Improving a helical minibinder against a Barnesiella NlpC/P60 protein

A lone phenylalanine stands out among the aspartates and glutamates at the tail of our target, an NlpC/P60 domain-containing protein from Barnesiella. Our binder is a 93-residue minibinder that presents two helices to this tail and to neighboring parts of the target.

Target sequence: MITICRYTWLVLLIGACTLSASAAKKRSTKPVPRQTAAATVDTDSVERFSTLPLSQTFVDKQIDSLIVFARKYTGTPYRRGGKGPNRFDCSGFMQYVFNHFSCELNASSASQYLQGISVKDEKIRRGDLVFFKGRNSRRSTVGHVGLVTEVYPDGRFKFIHASTSQGIREDWSTSPYYALRYMGARRIYFAQIDQSVLLDAIINLEDVDNDLPFEEDNLSE

Starting binder: SKEKREKREEIKEEYEKAKKEFKEAEEKFEDFMADLFGEFLKKQADGSASEEEKAEAARKFRREGMAALLEFLEDLAEFLAIKAQLRKELEAL

In silico complex, binder last:
């Protein structure tokens, strides 16, 4: 019997996502330019890339792709009910960004607050959704949502969102308006992994079986 | 030297422990994916299931499978980081 390739589940996940994606691809969305190909190495970077710390996770690479895509829309005007690409509201922007990665979000910020897993404030990371009360801060209902873009050692973070006055922009968690309204965070799992991340994972999976050289030499034994 | 041999054996034990833990995570991932795929196939073959129920099963497979894959990739990254650290310690001998 042919041994099943260790990557069989990667192939099956890609196939199942393709089947579901074809059913969902009714609208002609123009592909975002594949910036990830340009994020590969140039000739000067090849040797330095081979020495990069292995602490950078594949999840971090996927989160980078999400944030890069979201930032392309900085300055796009706000519109209530806007779902892009020319105008966004807060939840519509999150739908648009996550749909690009085949993640379906609910249509409102309040219903998006029920998706994924709850994240403790001290565990917030880049790529998490953060939720806020609406304009009336005395009401304890979700009215706004953002995507975390940066987290700092002291626990502050920045998030990208559709501001009603300034469109798509990044703001600080410590801004008095948002700090007063903060309600919680959610972590959304991706339905599709960027092809460059998958390729890197496959290459690194092959390295697992290259053991460290524990033999001192072949001379004594 | 004898001291270097003892440190080398300590590094080897730590490496083998980390690799064993990763292989266990890989096995759990593969078992989870096999069960998840089996549930998906059952729904696709269910003659009484509506097209919407079949589509929902496909979305569930994609969603939960990708979550499991990302968790497994975090396990891979953790092992590779440990391996890289132990390689440095071994080379310093």

Every structure here, and every verdict on whether binding rises, falls or holds, comes from computation rather than measurement. Each variant is built on and compared with the working design, the best so far, which begins as the starting binder. Mutations always refer to the binder.

1. Swap in I11L and K12L, and the binder is predicted to bind about as well as before. Both positions lie in helix 1, against the target's tail phenylalanine, F214. Leucine 12 keeps that contact, while leucine 11 only grazes the ring. Lysine's long carbon chain may already supply what leucine offers, and neither mutation is kept.

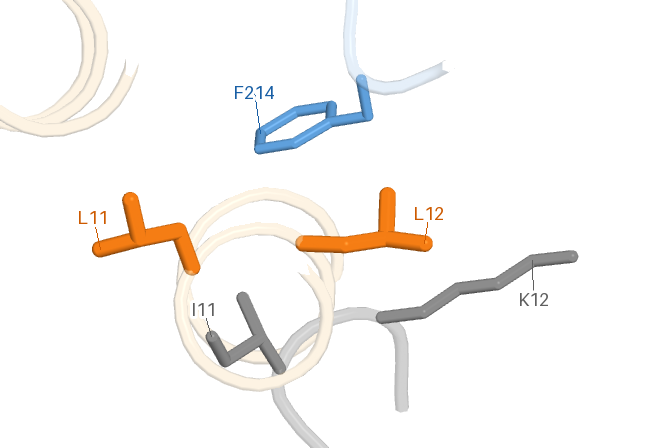
I11L and K12L beside target F214, with old side chains in gray, new ones in orange and target residues in blue. Here and below, any dashes link polar atoms that lie close in one sampled model; the description keeps to bonds found in a majority of the models.

2. With E26D and F79Y, the binder is expected to hold the target less firmly. E26 in helix 1 forms a salt bridge with target R6, and F79 in helix 2 rests on target V208. Aspartate shortens the reach to the arginine, and tyrosine brings a hydroxyl to a nonpolar contact. Either could matter, but the variant has no reliable modelled placement to inspect. We discard it.

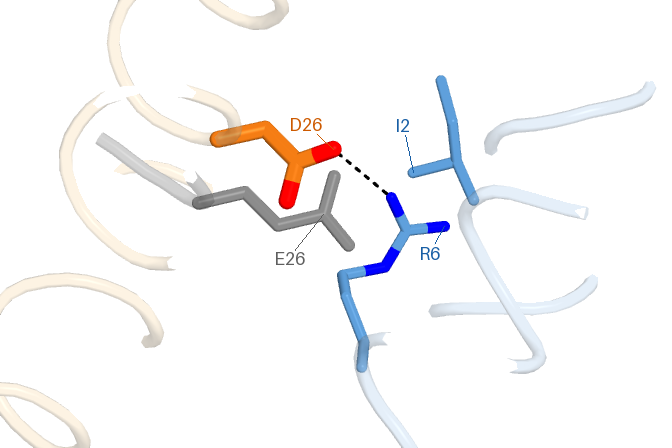
E26D with target I2 and R6.

3. Here is the prediction for E30A and A58G: binding is essentially flat. E30 in helix 1 only brushes target R6 and W9, and alanine still brushes W9. Position 58 in helix 2 makes no lasting target contact in either form. Little seems to be at stake at these positions in this design, which stays as it is.

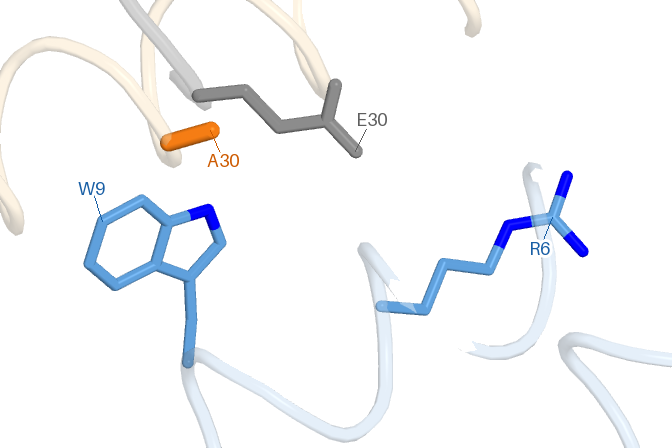
E30A near target R6 and W9.

4. Applied to this binder, A34Q and L70Q are predicted to be strongly beneficial. Position 34 in helix 1 lies against target W9 before and after. In helix 2, L70 touches target V59 and I193, whereas Q70 keeps I193, adds Y189 and F190, and hydrogen bonds to the F190 backbone. Nearby, binder E71 settles against target Y189, and binder E74 gains a salt bridge to R187 and a hydrogen bond to Y189.

Glutamine plausibly suits this loop because it can both pack and pair with exposed backbone, though the two mutations are not tested apart. This variant becomes the working design.

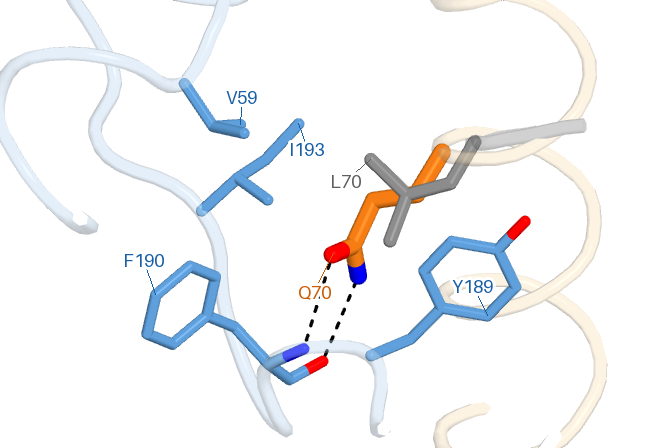
L70Q among target V59, Y189, F190 and I193.

5. Swap in K83A and L90K, both in helix 2, and the result is a stronger predicted binder. K83 gives up a salt bridge to target D207, backbone hydrogen bonds to D207 and N210, and contact with L212, while the alanine sits against P213. K90 loses leucine's contact with P213 but keeps F214, adding a hydrogen bond to its backbone and a salt bridge to E215. Binder L80 and L86 also gain contacts with target P213 and F214, respectively.

Together, a small side chain and a relocated positive charge may let the acidic tail lie more comfortably along the helix. Both mutations join the working design.

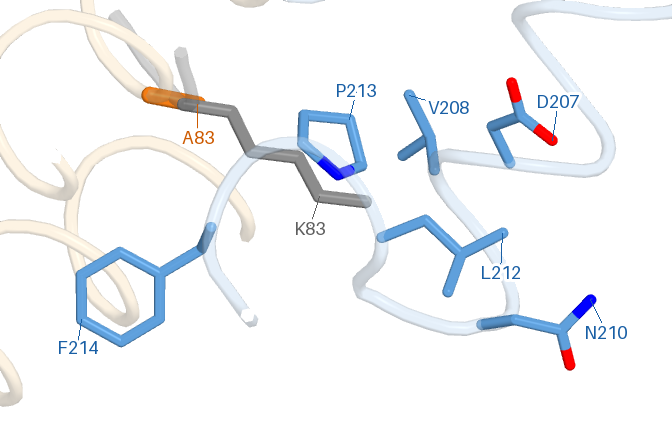
K83A with target D207, V208, N210, L212, P213 and F214.

6. With E30Q and L86A, the binder's modelled grip weakens. In the working design, E30 now leans on target R6, but glutamine only skims R6 and W9. Alanine 86 still meets target F214, with less surface to offer than leucine. Lost charge or thinner packing could explain the decline, and we keep neither change.

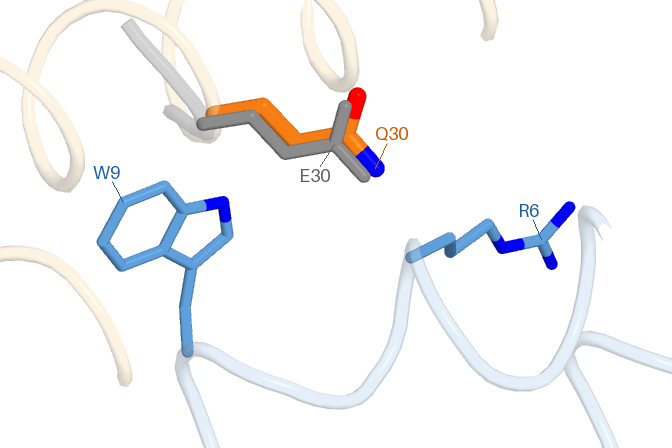
E30Q near target R6 and W9.

7. The call for K12W and E74L is that predicted binding falls sharply. Tryptophan 12 makes fuller contact with target F214 than the lysine does. Leucine 74 touches target R125 and R187 but cannot reproduce glutamate's salt bridges to them or its hydrogen bond to Y189. The binder shifts, and its E78 loses a salt bridge to target K123. Removing an acid from this basic patch is the likelier cause, although the bulky tryptophan may contribute. The variant is dropped.

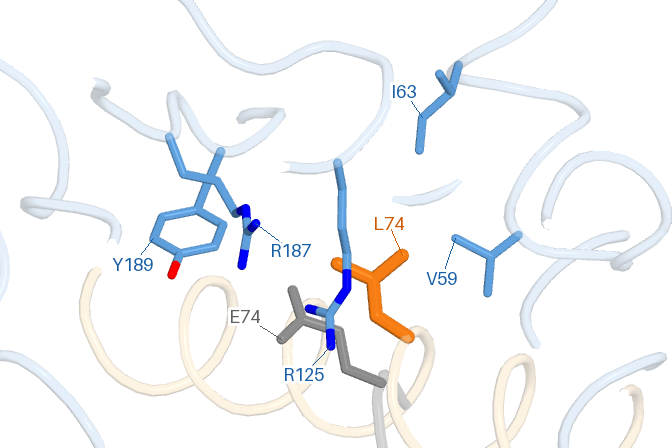
E74L with target V59, I63, R125, R187 and Y189.

8. F37A and A67I are predicted to be roughly neutral for binding. F37 in helix 1 covers target W9 and L12, while alanine scarcely reaches L12. Binder L41 and F61 pick up contacts with L12, and isoleucine 67 in helix 2 turns a faint touch on target Y189 into real packing. Gains may offset losses, and the working design is unchanged.

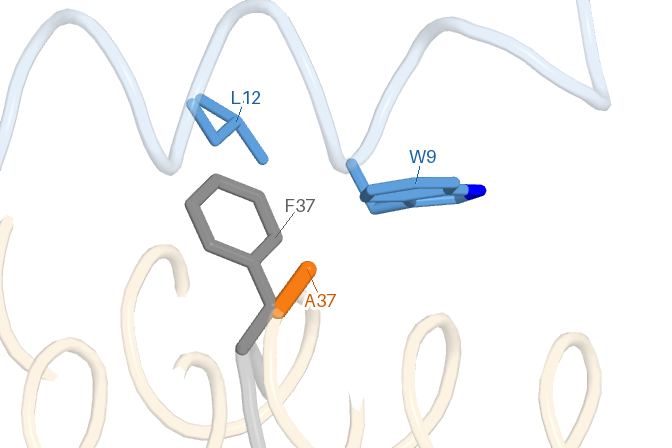
F37A beside target W9 and L12.

9. Swap in E30I and F61Y, and the binder ends up far weaker in the prediction. Isoleucine 30 still touches target R6, without a complementary charge. F61 in helix 2 packs against target L13 and A16, whereas tyrosine hydrogen bonds to the L13 backbone and moves onto C17. Binder F37 and M66 lose some of their hydrophobic contacts. The hydroxyl may be unsettling a nonpolar surface, so that a new hydrogen bond is poor compensation. We discard the pair.

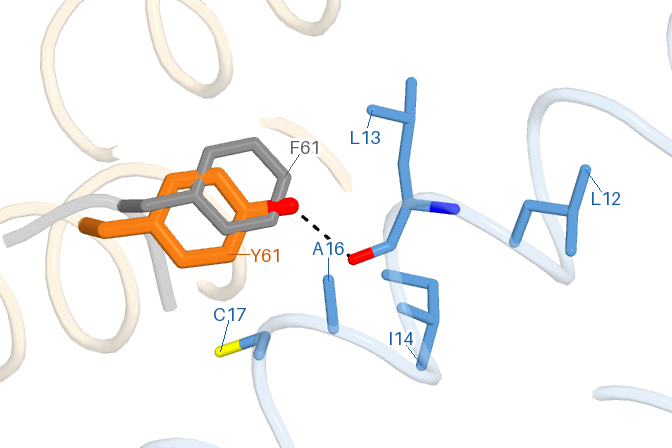
F61Y with target L12, L13, I14, A16 and C17.

10. With E78Q and R87I in helix 2, the binder is expected to hold on much less firmly. Glutamine 78 forfeits the salt bridge to target K123. Isoleucine 87 packs against target P213 and F214 but lacks arginine's hydrogen bond to the E215 backbone. Each removes a charge that suits its surroundings, which probably outweighs the extra packing. Neither is kept.

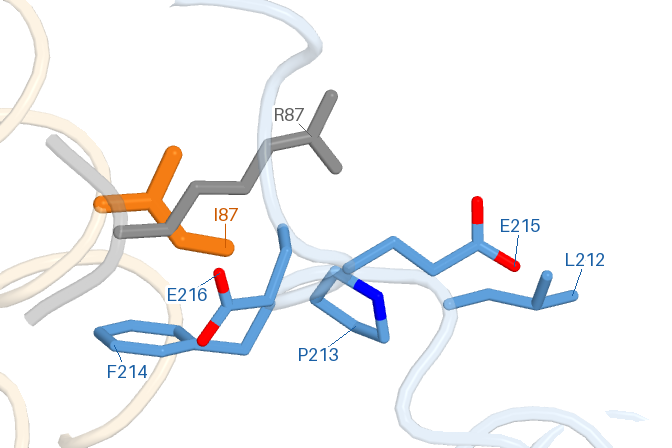
R87I beside target L212, P213, F214, E215 and E216.

11. For A84V and L86E, computed binding is well down. Valine 84 in helix 2, like alanine, only grazes target P213, and it also brushes L54. Glutamate 86 stays against target F214 but brings a negative charge to an already acidic tail. That mismatch, or valine's poorer fit to a helix, may be responsible. Farther away, binder E74 loses its bridge to target R187. We keep the working design.

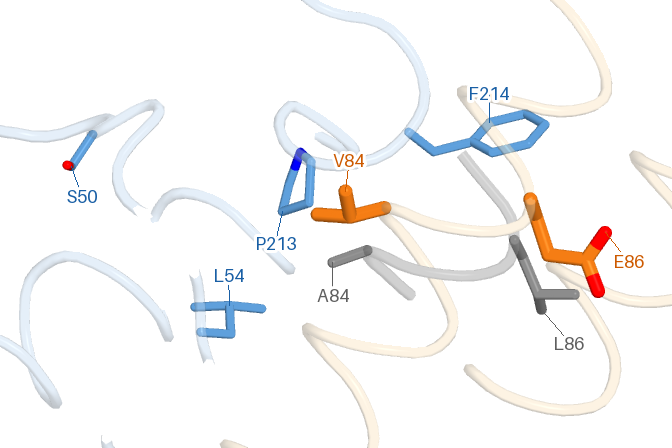
A84V and L86E with target S50, L54, P213 and F214.

12. Applied to the working design, E26D and F37Y are predicted to be highly detrimental. The mutations shorten the acid paired with target R6 and add a hydroxyl to the ring covering W9 and L12. No dependable arrangement emerges, so the new contacts are unknown. E26D has now featured in two weaker variants, which casts suspicion on it without isolating it. The pair is set aside.

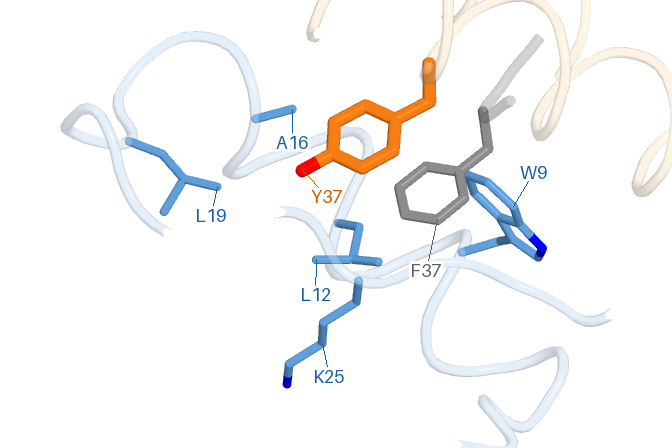
F37Y with target W9, L12, A16, L19 and K25.

13. Swap in E30Q and E71A, and predicted binding is much weaker. Glutamine 30 again makes only glancing contact with target R6, and alanine 71 no longer reaches Y189. Binder E74 also loses its hydrogen bond to that tyrosine. The drop exceeds that of variant 6, which shares E30Q, suggesting that E71 helps organize the contacts around Y189. We retain both glutamates.

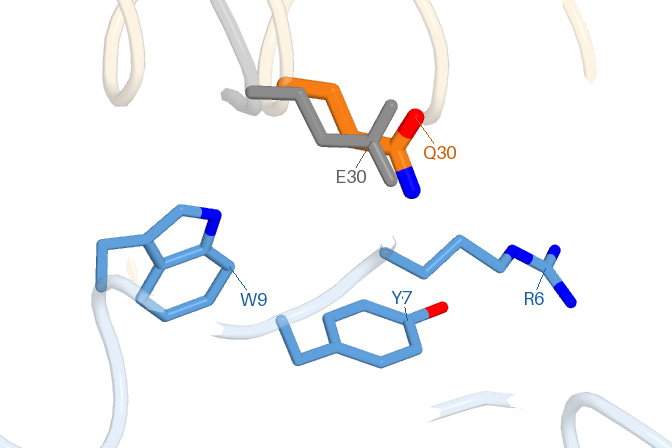
E30Q near target R6, Y7 and W9.

14. With E71Q and L86D, the modelled hold on the target loosens greatly. Glutamine 71 preserves the contact with target Y189, but aspartate 86 hardly reaches F214. Binder L80 and A83 lose target P213, and K90 loses its hydrogen bond to the F214 backbone. As in variant 11, an acid at 86 appears ill suited to the tail, although the lost charge at 71 may also count. Neither mutation is carried forward.

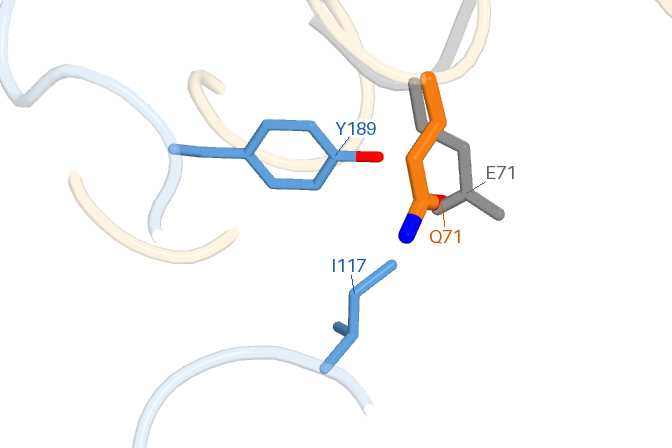
E71Q with target I117 and Y189.

15. The prediction for E78P and A84R is a steep fall in binding. Proline removes the salt bridge to target K123 and is likely to distort helix 2, since it lacks a backbone NH. Arginine puts a long side chain where alanine just brushes target P213. The variant cannot be placed with confidence, so these explanations remain tentative, and we discard it.

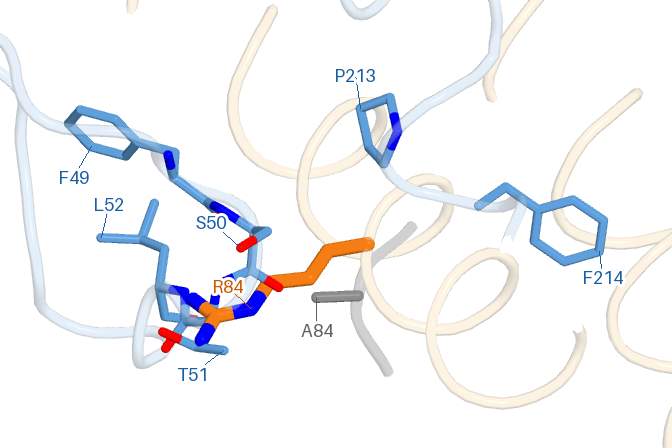
A84R, laid onto the working design's pose, with target F49, S50, T51, L52, P213 and F214.

16. I11R and F72T are predicted to harm binding severely. I11 lies against target F214, and F72 in helix 2 against L205. Each hydrophobic side chain gives way to a charged or polar one, which plausibly weakens packing, but there is no trustworthy pose in which to check. The working design stands.

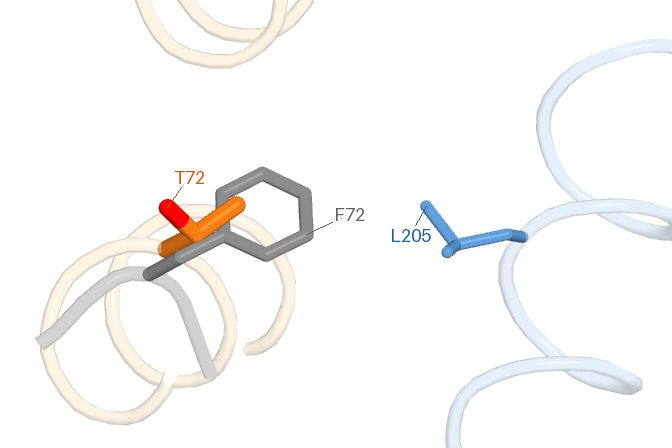
F72T, laid onto the working design's pose, beside target L205.

17. Swap in Y15R and E26Q, and we have a far weaker predicted binder. Y15 in helix 1 hydrogen bonds to target D211 and packs against D211 and F214. Arginine could pair with the aspartate but lacks the aromatic ring, while glutamine 26 cannot form a salt bridge with target R6. The placement is again too uncertain to assign blame, and the variant is rejected.

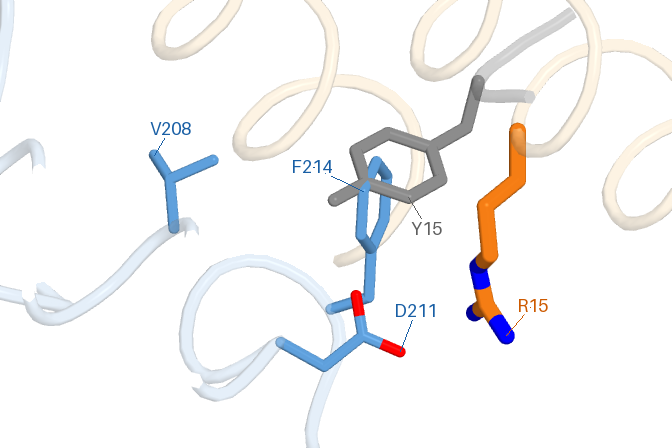
Y15R with target V208, D211 and F214.

The best design overall is variant 5, which carries A34Q, L70Q, K83A and L90K. It is predicted to bind far better than the starting binder, with a confidently modelled interface.

Final binder: SKEKREKREEIKEEYEKAKKEFKEAEEKFEDFMQDLFGEFLKKQADGSASEEEKAEAARKFRREGMAALQEFLEDLAEFLAIAAQLRKEKEAL

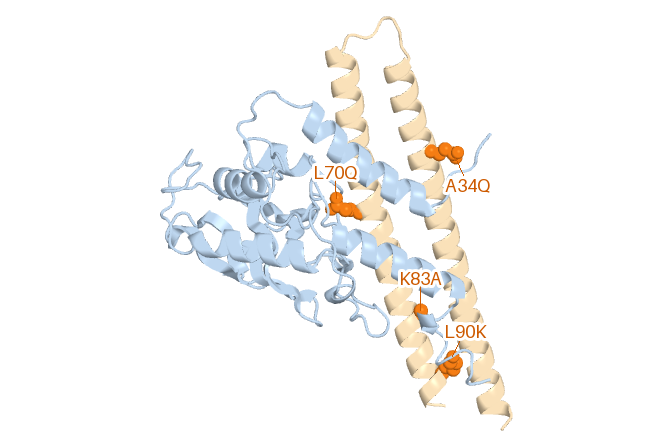
The final complex, with the target in pale blue, the binder in pale orange and side chains that differ from the start as orange spheres.

What does this target want from a binder? Because the mutations come in pairs, the preferences at single positions are inferences. Along the acidic tail, the predictions favor nonpolar or aromatic surface around target F214, supplied by binder I11, Y15 and L86. They also favor a small residue at 83 beside target P213, together with R87 and K90, whose long basic side chains can both pack and hydrogen bond to the backbone.

At the target loop containing Y189 and F190, the predictions favor glutamine at binder position 70, introduced alongside Q34 against target W9, and glutamate at 71. Binder glutamates also suit the target's basic residues, with E74 facing R125 and R187, E78 facing K123, and E26 facing R6. Binder F61 and F72 are best left as phenylalanines against the target's nonpolar helical surfaces, while 37 can accept alanine when paired with I67.

The changes to avoid, by these predictions, are neutralizing those glutamates, shortening E26, putting an acid at 86, adding polar groups to the hydrophobic contacts and placing proline within helix 2.